The target is a SHOCT domain-containing protein: MSRHTFVGPAGVSVAIGWDRPLETFYVQVSRPDPEDPGECDTFIWKGLEPNELTSAAAAIEIATPHAALPTDLGNTLEMDRLKTLGVSDGEYQAEMKRRLFPK

The starting binder is a nanobody, numbered sequentially along its chain: QLQLVESGGGLVQAGGSMRLSCAASGTIRRYLMGWHRQAPGKQRELVAKIFKDYPSYDDSVKGRFTISRDNTKNTVYLQMNSLKVEDTAVYYCAAAKGPDFEWAYWGQGTQVTVSS

Predicted complex (target, then binder):
Amino acid sequence: MSRHTFVGPAGVSVAIGWDRPLETFYVQVSRPDPEDPGECDTFIWKGLEPNELTSAAAAIEIATPHAALPTDLGNTLEMDRLKTLGVSDGEYQAEMKRRLFPK
Amino acid sequence: QLQLVESGGGLVQAGGSMRLSCAASGTIRRYLMGWHRQAPGKQRELVAKIFKDYPSYDDSVKGRFTISRDNTKNTVYLQMNSLKVEDTAVYYCAAAKGPDFEWAYWGQGTQVTVSS
């Protein structure tokens, strides 16, 4: 699972990456919680479904209103996905088990 | 730390309906909430999850199960319709916090038994 973070206005943060077990890119956009300022409120979370975001461009479209993103981020994200193609099926199955049977 | 308590399980005939509840010891507003189940001799599996007002379901329960939440009562529900014998399991409520996407908090489980 890859993860790249960026900061936007007013304490907004963006996390974007590749989730190999779900075979999806993901985007999380968070802010200081308006009702509990000591906490963080993730108000956008896409990539929770298998194959929900199948291109880096789809994920970037969701993220780009919330923070300035590097112009090469799309290439970086697609390379993250390609790097996971070399991971063994056993490692993939173990990650799926961690998601389904947390400790 | 968030504590979760399931209720509503029991015995039901196939084709019947049942509603499970999960009461939380604190606010659930920020959490990804989920229902998992474990049948005897099987691995635990996620059957439904909800983030804010966006539910998601395993293919085996789509159209039959509905997850919902009431943030003012700090409660998550699982409405189970058209129950099958294969739905027999212990059902667990779980919560995932923040960006880690790990189920950090678990209930003790409630037994659902579907008889033919």
């Amino acid at each position: 699972m890859s993860r790249h973070t960026f900061v936007g206005p007013a304490g907004v943060s963006v996390a974007i990456g590749w989730d190999r077990p779900l075979e999806t890119f993901y985007v999380q956009v968070s802010r200081p919680d308006p009702e509990d300022p000591g906490e963080c409120d993730t108000f956008i979370w896409k990539g929770l479904e298998p194959n929900e975001l199948t291109s880096a461009a789809a994920a970037i479209e969701i993220a780009t209103p919330h923070a300035a993103l590097p112009t090469d981020l799309g290439n970086t994200l697609e390379m993250d996905r390609l790097k996971t193609l070399g991971v063994s099926d056993g490692e993939y199955q173990a990650e799926m088990k961690r998601r389904l049977f947390p400790k | 730390q968030l504590q979760l308590v399931e209720s509503g399980g029991g015995l039901v005939q196939a084709g019947g309906s049942m509603r499970l509840s999960c009461a939380a010891s604190g606010t659930i507003r920020r959490y990804l909430m989920g229902w998992h189940r474990q049948a005897p001799g099987k691995q635990r599996e996620l059957v439904a999850k909800i983030f804010k007002d966006y539910p998601s379901y395993d293919d085996s329960v789509k159209g039959r199960f509905t997850i919902s939440r009431d943030n003012t009562k700090n409660t998550v529900y699982l409405q189970m319709n058209s129950l099958k014998v294969e739905d027999t399991a212990v059902y667990y409520c779980a919560a995932a916090k923040g960006p880690d996407f790990e189920w950090a908090y678990w209930g003790q489980g409630t037994q659902v038994t579907v008889s033919s």

All structures and binding outcomes here are inferred by computation rather than observed in experiments.

Problem: What does replacing F with S at position 101, in the binder's CDR3 loop, do?

Solution: Predicted affinity is about unchanged. The phenylalanine rests against target W45 and L48, whereas serine only grazes W45. Binder P99 gains packing against target Q28, which may offset the loss. The starting sequence remains the working design.

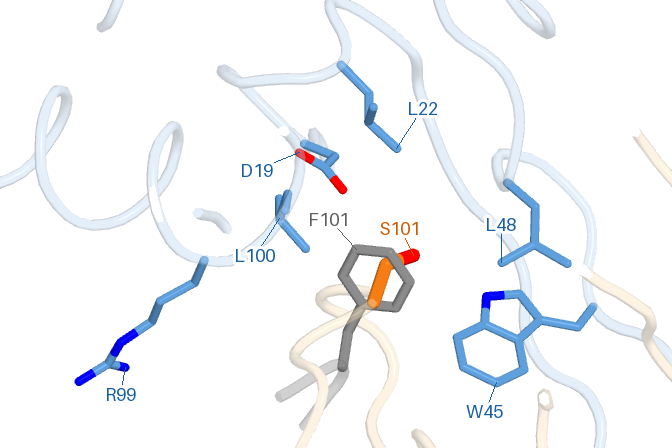
F to S at position 101, with the old side chain gray, the new one orange, and target residues including W45 and L48 blue. In every panel, a dashed line is a polar contact in that particular model; a bond that most other predictions lack is treated as absent in the text.

Problem: How does L to R at position 32, in CDR1, fare?

Solution: Computed binding goes down sharply. Leucine lies against target W45 and L48, and with arginine the binder cannot be placed reliably. A charged group probably suits this hydrophobic patch poorly. L32 stays.

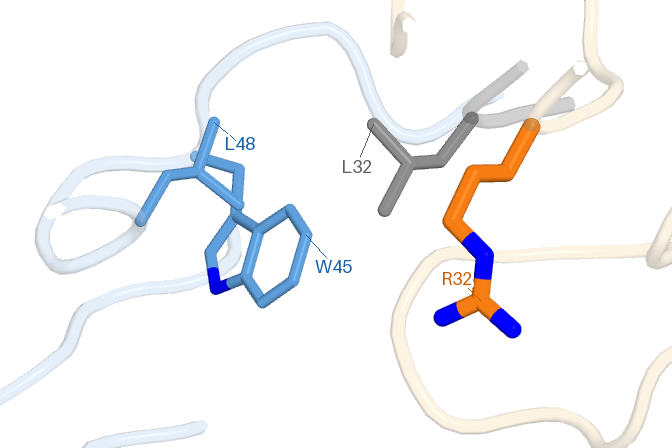
L to R at position 32, with target W45 and L48.

Problem: What follows from F to W at position 51, in CDR2?

Solution: The design is predicted to bind about equally well. Both rings contact target T42, W45 and L48, so either aromatic seems to fit. The working design keeps F51.

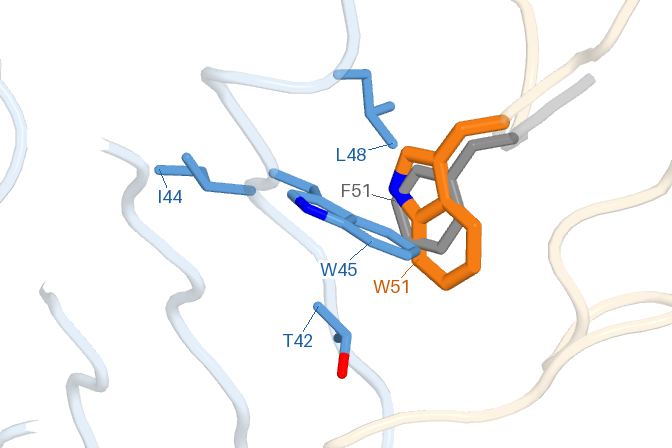
F to W at position 51, with target T42, W45 and L48.

Problem: And F to R at position 51?

Solution: This design greatly underperforms in silico and is dropped. No dependable binding arrangement emerges, suggesting that arginine cannot stand in for an aromatic ring against target W45 and L48.

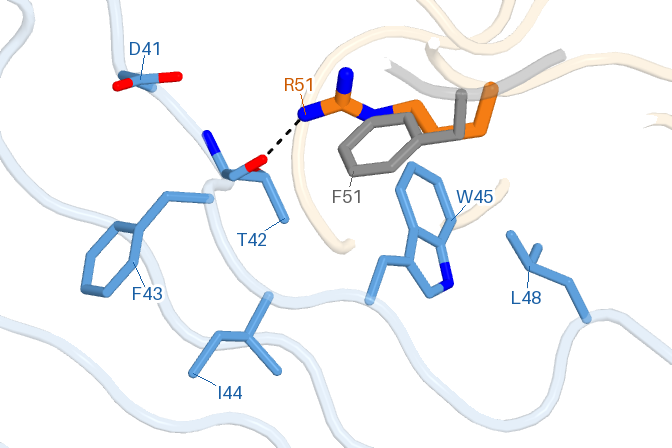
F to R at position 51, with target T42, W45 and L48.

Problem: What is the effect of S to R at position 56, in CDR2?

Solution: Predicted affinity decreases, so S56 stays. Serine hydrogen-bonds to target E49. Arginine could in principle pair with that glutamate, but the binder's placement becomes uncertain, perhaps because the side chain is too long.

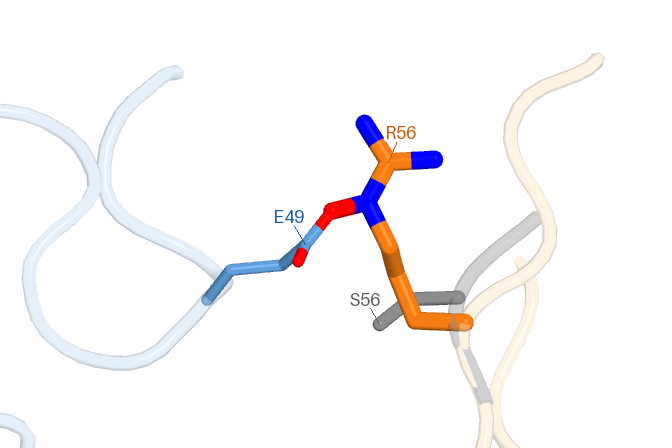
S to R at position 56, with target E49.

Problem: What about S to D at position 56?

Solution: The replacement is predicted to destabilize the complex severely and is discarded. There is no trustworthy structure to inspect, but aspartate would plausibly repel target E49, serine's hydrogen-bond partner.

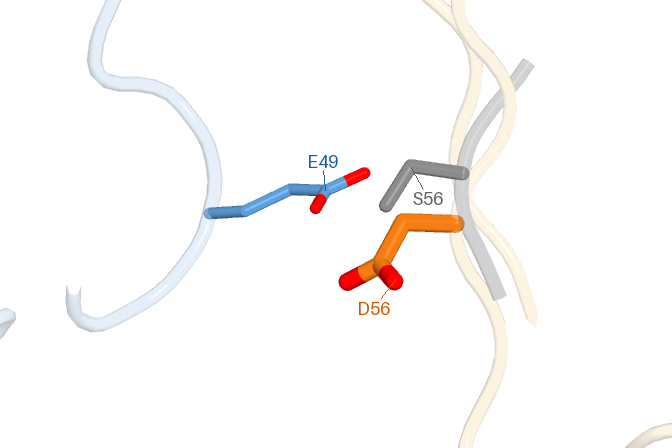
S to D at position 56, with target E49.

Problem: How does R to E at position 29, in CDR1, affect the design?

Solution: It is predicted to bind worse. Arginine forms salt bridges with D33 and E35 in an acidic target loop. Glutamate leaves the binding geometry unsettled, probably because attraction turns into repulsion. R29 is retained.

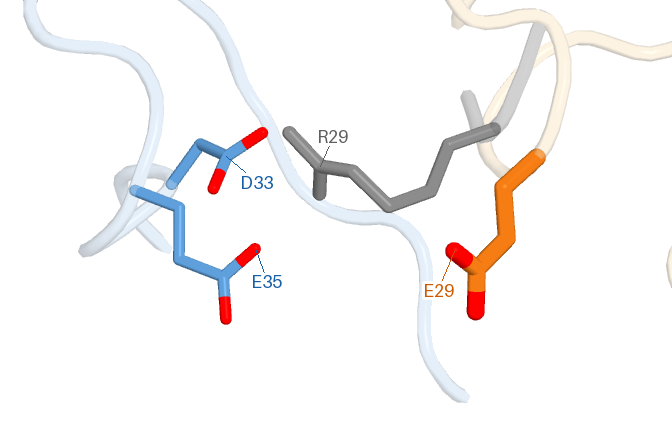
R to E at position 29, with target D33 and E35.

Problem: What happens with G to Q at position 98, in CDR3?

Solution: Predicted affinity increases. Glycine makes no lasting contact, while glutamine hydrogen-bonds to the backbone of target C40 and T42 and to the T42 side chain, and nestles against C40. An amide both donates and accepts hydrogen bonds, which likely suits this strand. Binder K52 and S56 also gain bonds to the target backbone, although binder R29 and F51 lose packing against target E35 and L48, respectively. This becomes the working design.

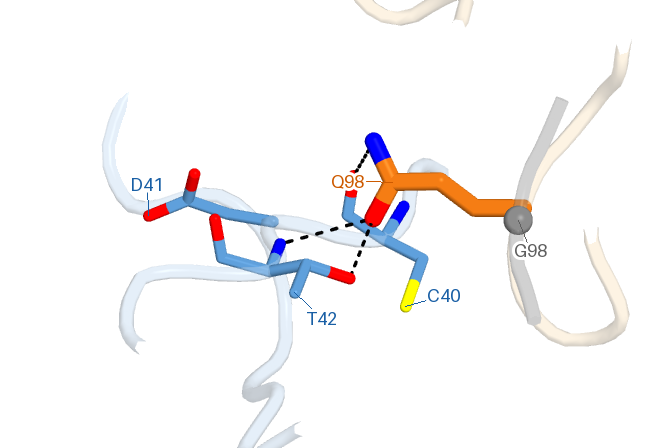
G to Q at position 98, with target C40, D41 and T42.

Problem: With Q98 in place, what does S to E at position 56 do?

Solution: Computed binding goes down steeply, and S56 stays. Serine now bonds to the backbone of target L48, whereas glutamate yields no reliable complex. Extra bulk and a negative charge near target E49 are likely causes.

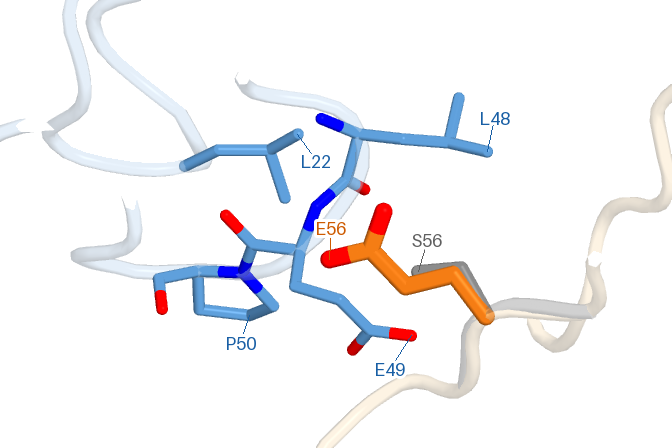
S to E at position 56, overlaid on the earlier design's pose, with target L48, E49 and P50.

Problem: How does Q to N at position 98 compare?

Solution: The two designs perform about alike in silico. Asparagine lacks glutamine's bonds to the target backbone, but it hydrogen-bonds to target S30 and T42 and still meets C40, which apparently compensates. The working design keeps Q98.

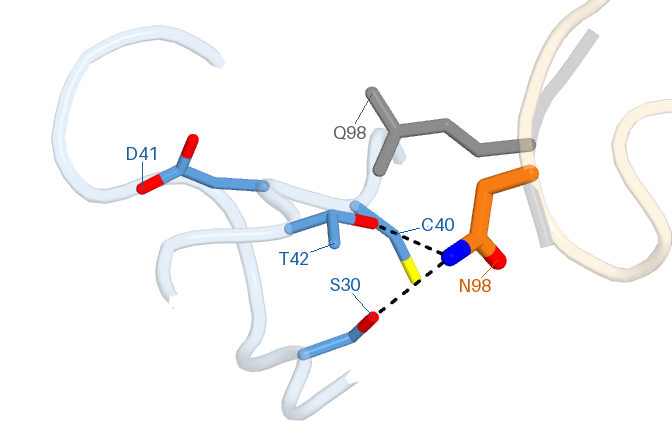
Q to N at position 98, with target S30, C40 and T42.

Problem: What comes of combining R to T at position 30, in CDR1, with F to W at position 51?

Solution: The pair outperforms the working design in silico, and both replacements are carried forward. Threonine gives up arginine's salt bridges to target D33 and D36, keeping only slight contact with D33. Tryptophan adds a hydrogen bond to the backbone of target T42 and restores packing against L48, while binder R29 again leans on target E35. Neither replacement can take the credit alone: T30 is not tried separately, and W51 by itself is neutral in the starting sequence.

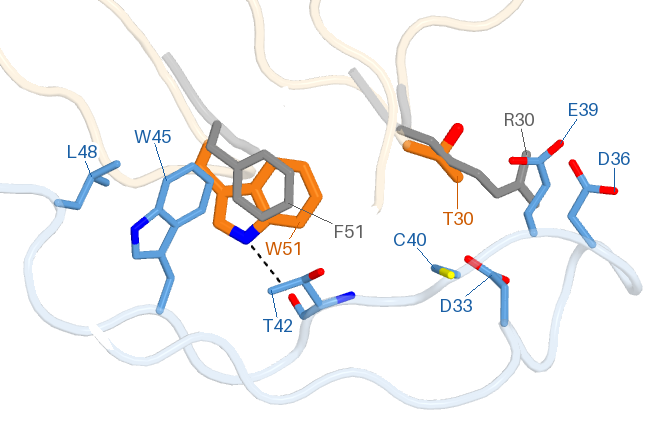
R to T at position 30 and F to W at position 51, with target D33, D36, T42, W45 and L48.

Problem: What does P to A at position 99, in CDR3, do?

Solution: Predicted affinity decreases greatly, so P99 stays. Proline's backbone hydrogen-bonds to target R3, while alanine holds no stable contact. The binder shifts, and its W51, K52 and S56 lose their bonds to the target backbone. Proline's rigidity may keep the loop in shape.

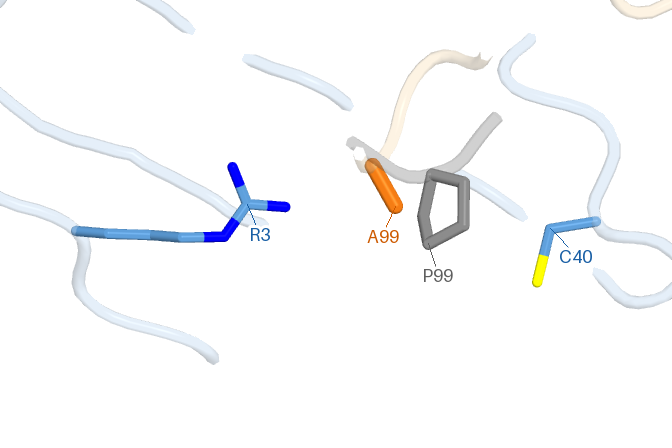
P to A at position 99, with target R3 and C40.

Problem: How does Y to R at position 54, in CDR2, fare?

Solution: Computed binding goes up. Tyrosine hardly reaches target L48, whereas arginine lies along it and hydrogen-bonds to the backbone of target W45. Its long stem and polar tip seem to outweigh the loss of binder K52's bond to target T42. R54 joins the working design.

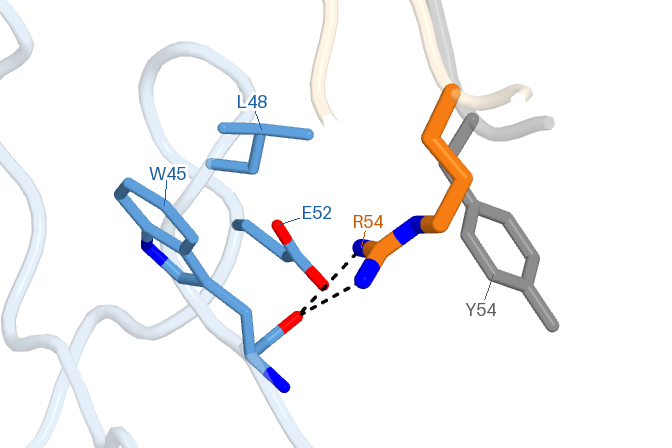
Y to R at position 54, with target W45, L48 and E52.

Problem: What is the effect of F to G at position 101?

Solution: The design is predicted to bind much worse, and F101 stays. The ring now contacts target Q28, T42 and W45, while glycine merely brushes target M1. The binder moves, its W51 loses the bond to target T42, and its R54 approaches the like-charged target K46. Since serine is tolerated in the starting sequence, glycine's flexibility may be to blame, or the ring may matter more in this design.

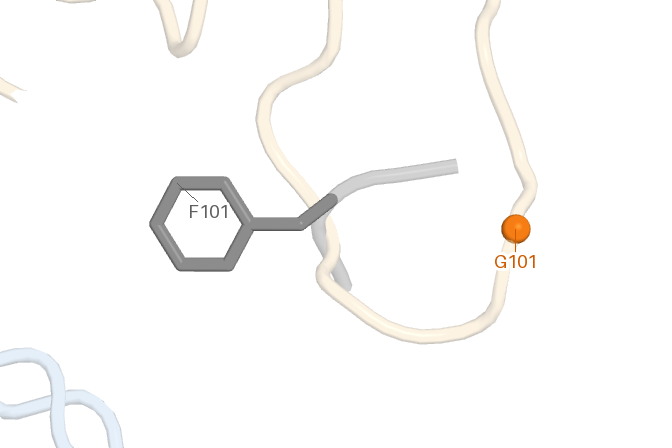
F to G at position 101, with the old binder overlaid on the new pose.

Problem: With R54 present, what does P to A at position 99 do?

Solution: It is again predicted to destabilize the complex strongly and is not kept. Alanine trades proline's contacts with target R3 and C40 for Y26 and Q28. As the binder repositions, its R54 and S56 lose their bonds to the target backbone, consistent with a structural role for proline.

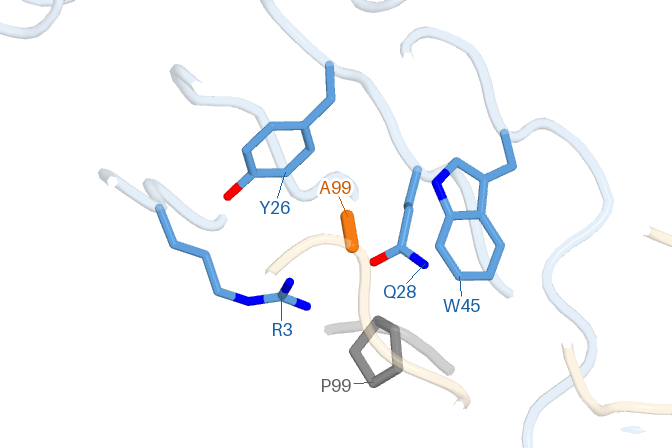
P to A at position 99, with the old binder overlaid on the new pose, beside target R3, Y26 and Q28.

Problem: What if P to A at position 99 comes with D to A at position 100?

Solution: This design underperforms by a wide margin in silico, and neither replacement is kept. Binder A99 only skims target R3, and A100 loses aspartate's marginal contact with it. The binder shifts, loosening the packing of its S56, Q98 and F101. Losing proline could account for this, so the effect of A100 is unresolved.

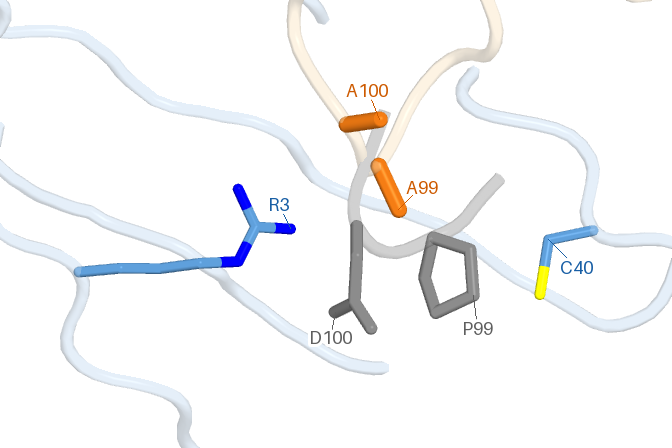
P to A at position 99 and D to A at position 100, with target R3 and C40.

Problem: What happens with Q to E at position 98?

Solution: Predicted affinity decreases sharply, so Q98 stays. Glutamate still contacts target C40 and bonds to the T42 side chain, but the bonds to the backbone of C40, D41 and T42 disappear. Unlike glutamine and asparagine, it has no side-chain hydrogen-bond donor and brings negative charge near target D41, which may explain the difference.

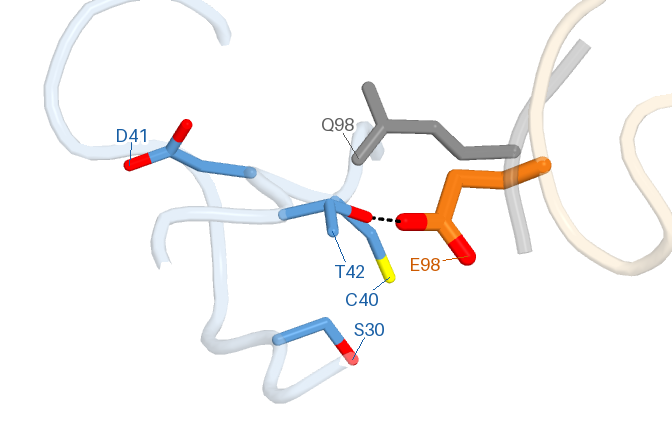
Q to E at position 98, with target C40, D41 and T42.

The best design overall carries R to T at position 30, F to W at position 51, Y to R at position 54 and G to Q at position 98. It is predicted to bind far better than the starting nanobody, and its interface is modelled with confidence.

Its sequence is: QLQLVESGGGLVQAGGSMRLSCAASGTIRTYLMGWHRQAPGKQRELVAKIWKDRPSYDDSVKGRFTISRDNTKNTVYLQMNSLKVEDTAVYYCAAAKQPDFEWAYWGQGTQVTVSS

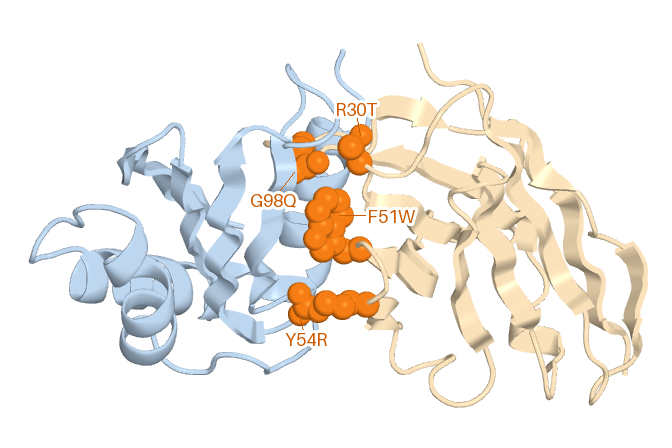
The final complex, with the target pale blue, the binder pale orange, and side chains that differ from the start as orange spheres.

The predictions favor a binder that covers target W45 and L48 with hydrophobic side chains: leucine at binder position 32, an aromatic at 51 and, in the later designs, phenylalanine at 101. Around that patch they favor hydrogen bonds, many to the target backbone, from a neutral amide at 98, arginine at 54 and a small serine at 56. Proline at 99 appears to hold CDR3 in place. Positive residues at 29 and 52 pair with the target's D33, E35 and D41, though the salt bridges from position 30 can be given up alongside W51.

The predictions argue against arginine at binder positions 32, 51 and 56, acidic side chains at 29, 56 and 98, and loosening CDR3 with alanine at 99 or glycine at 101.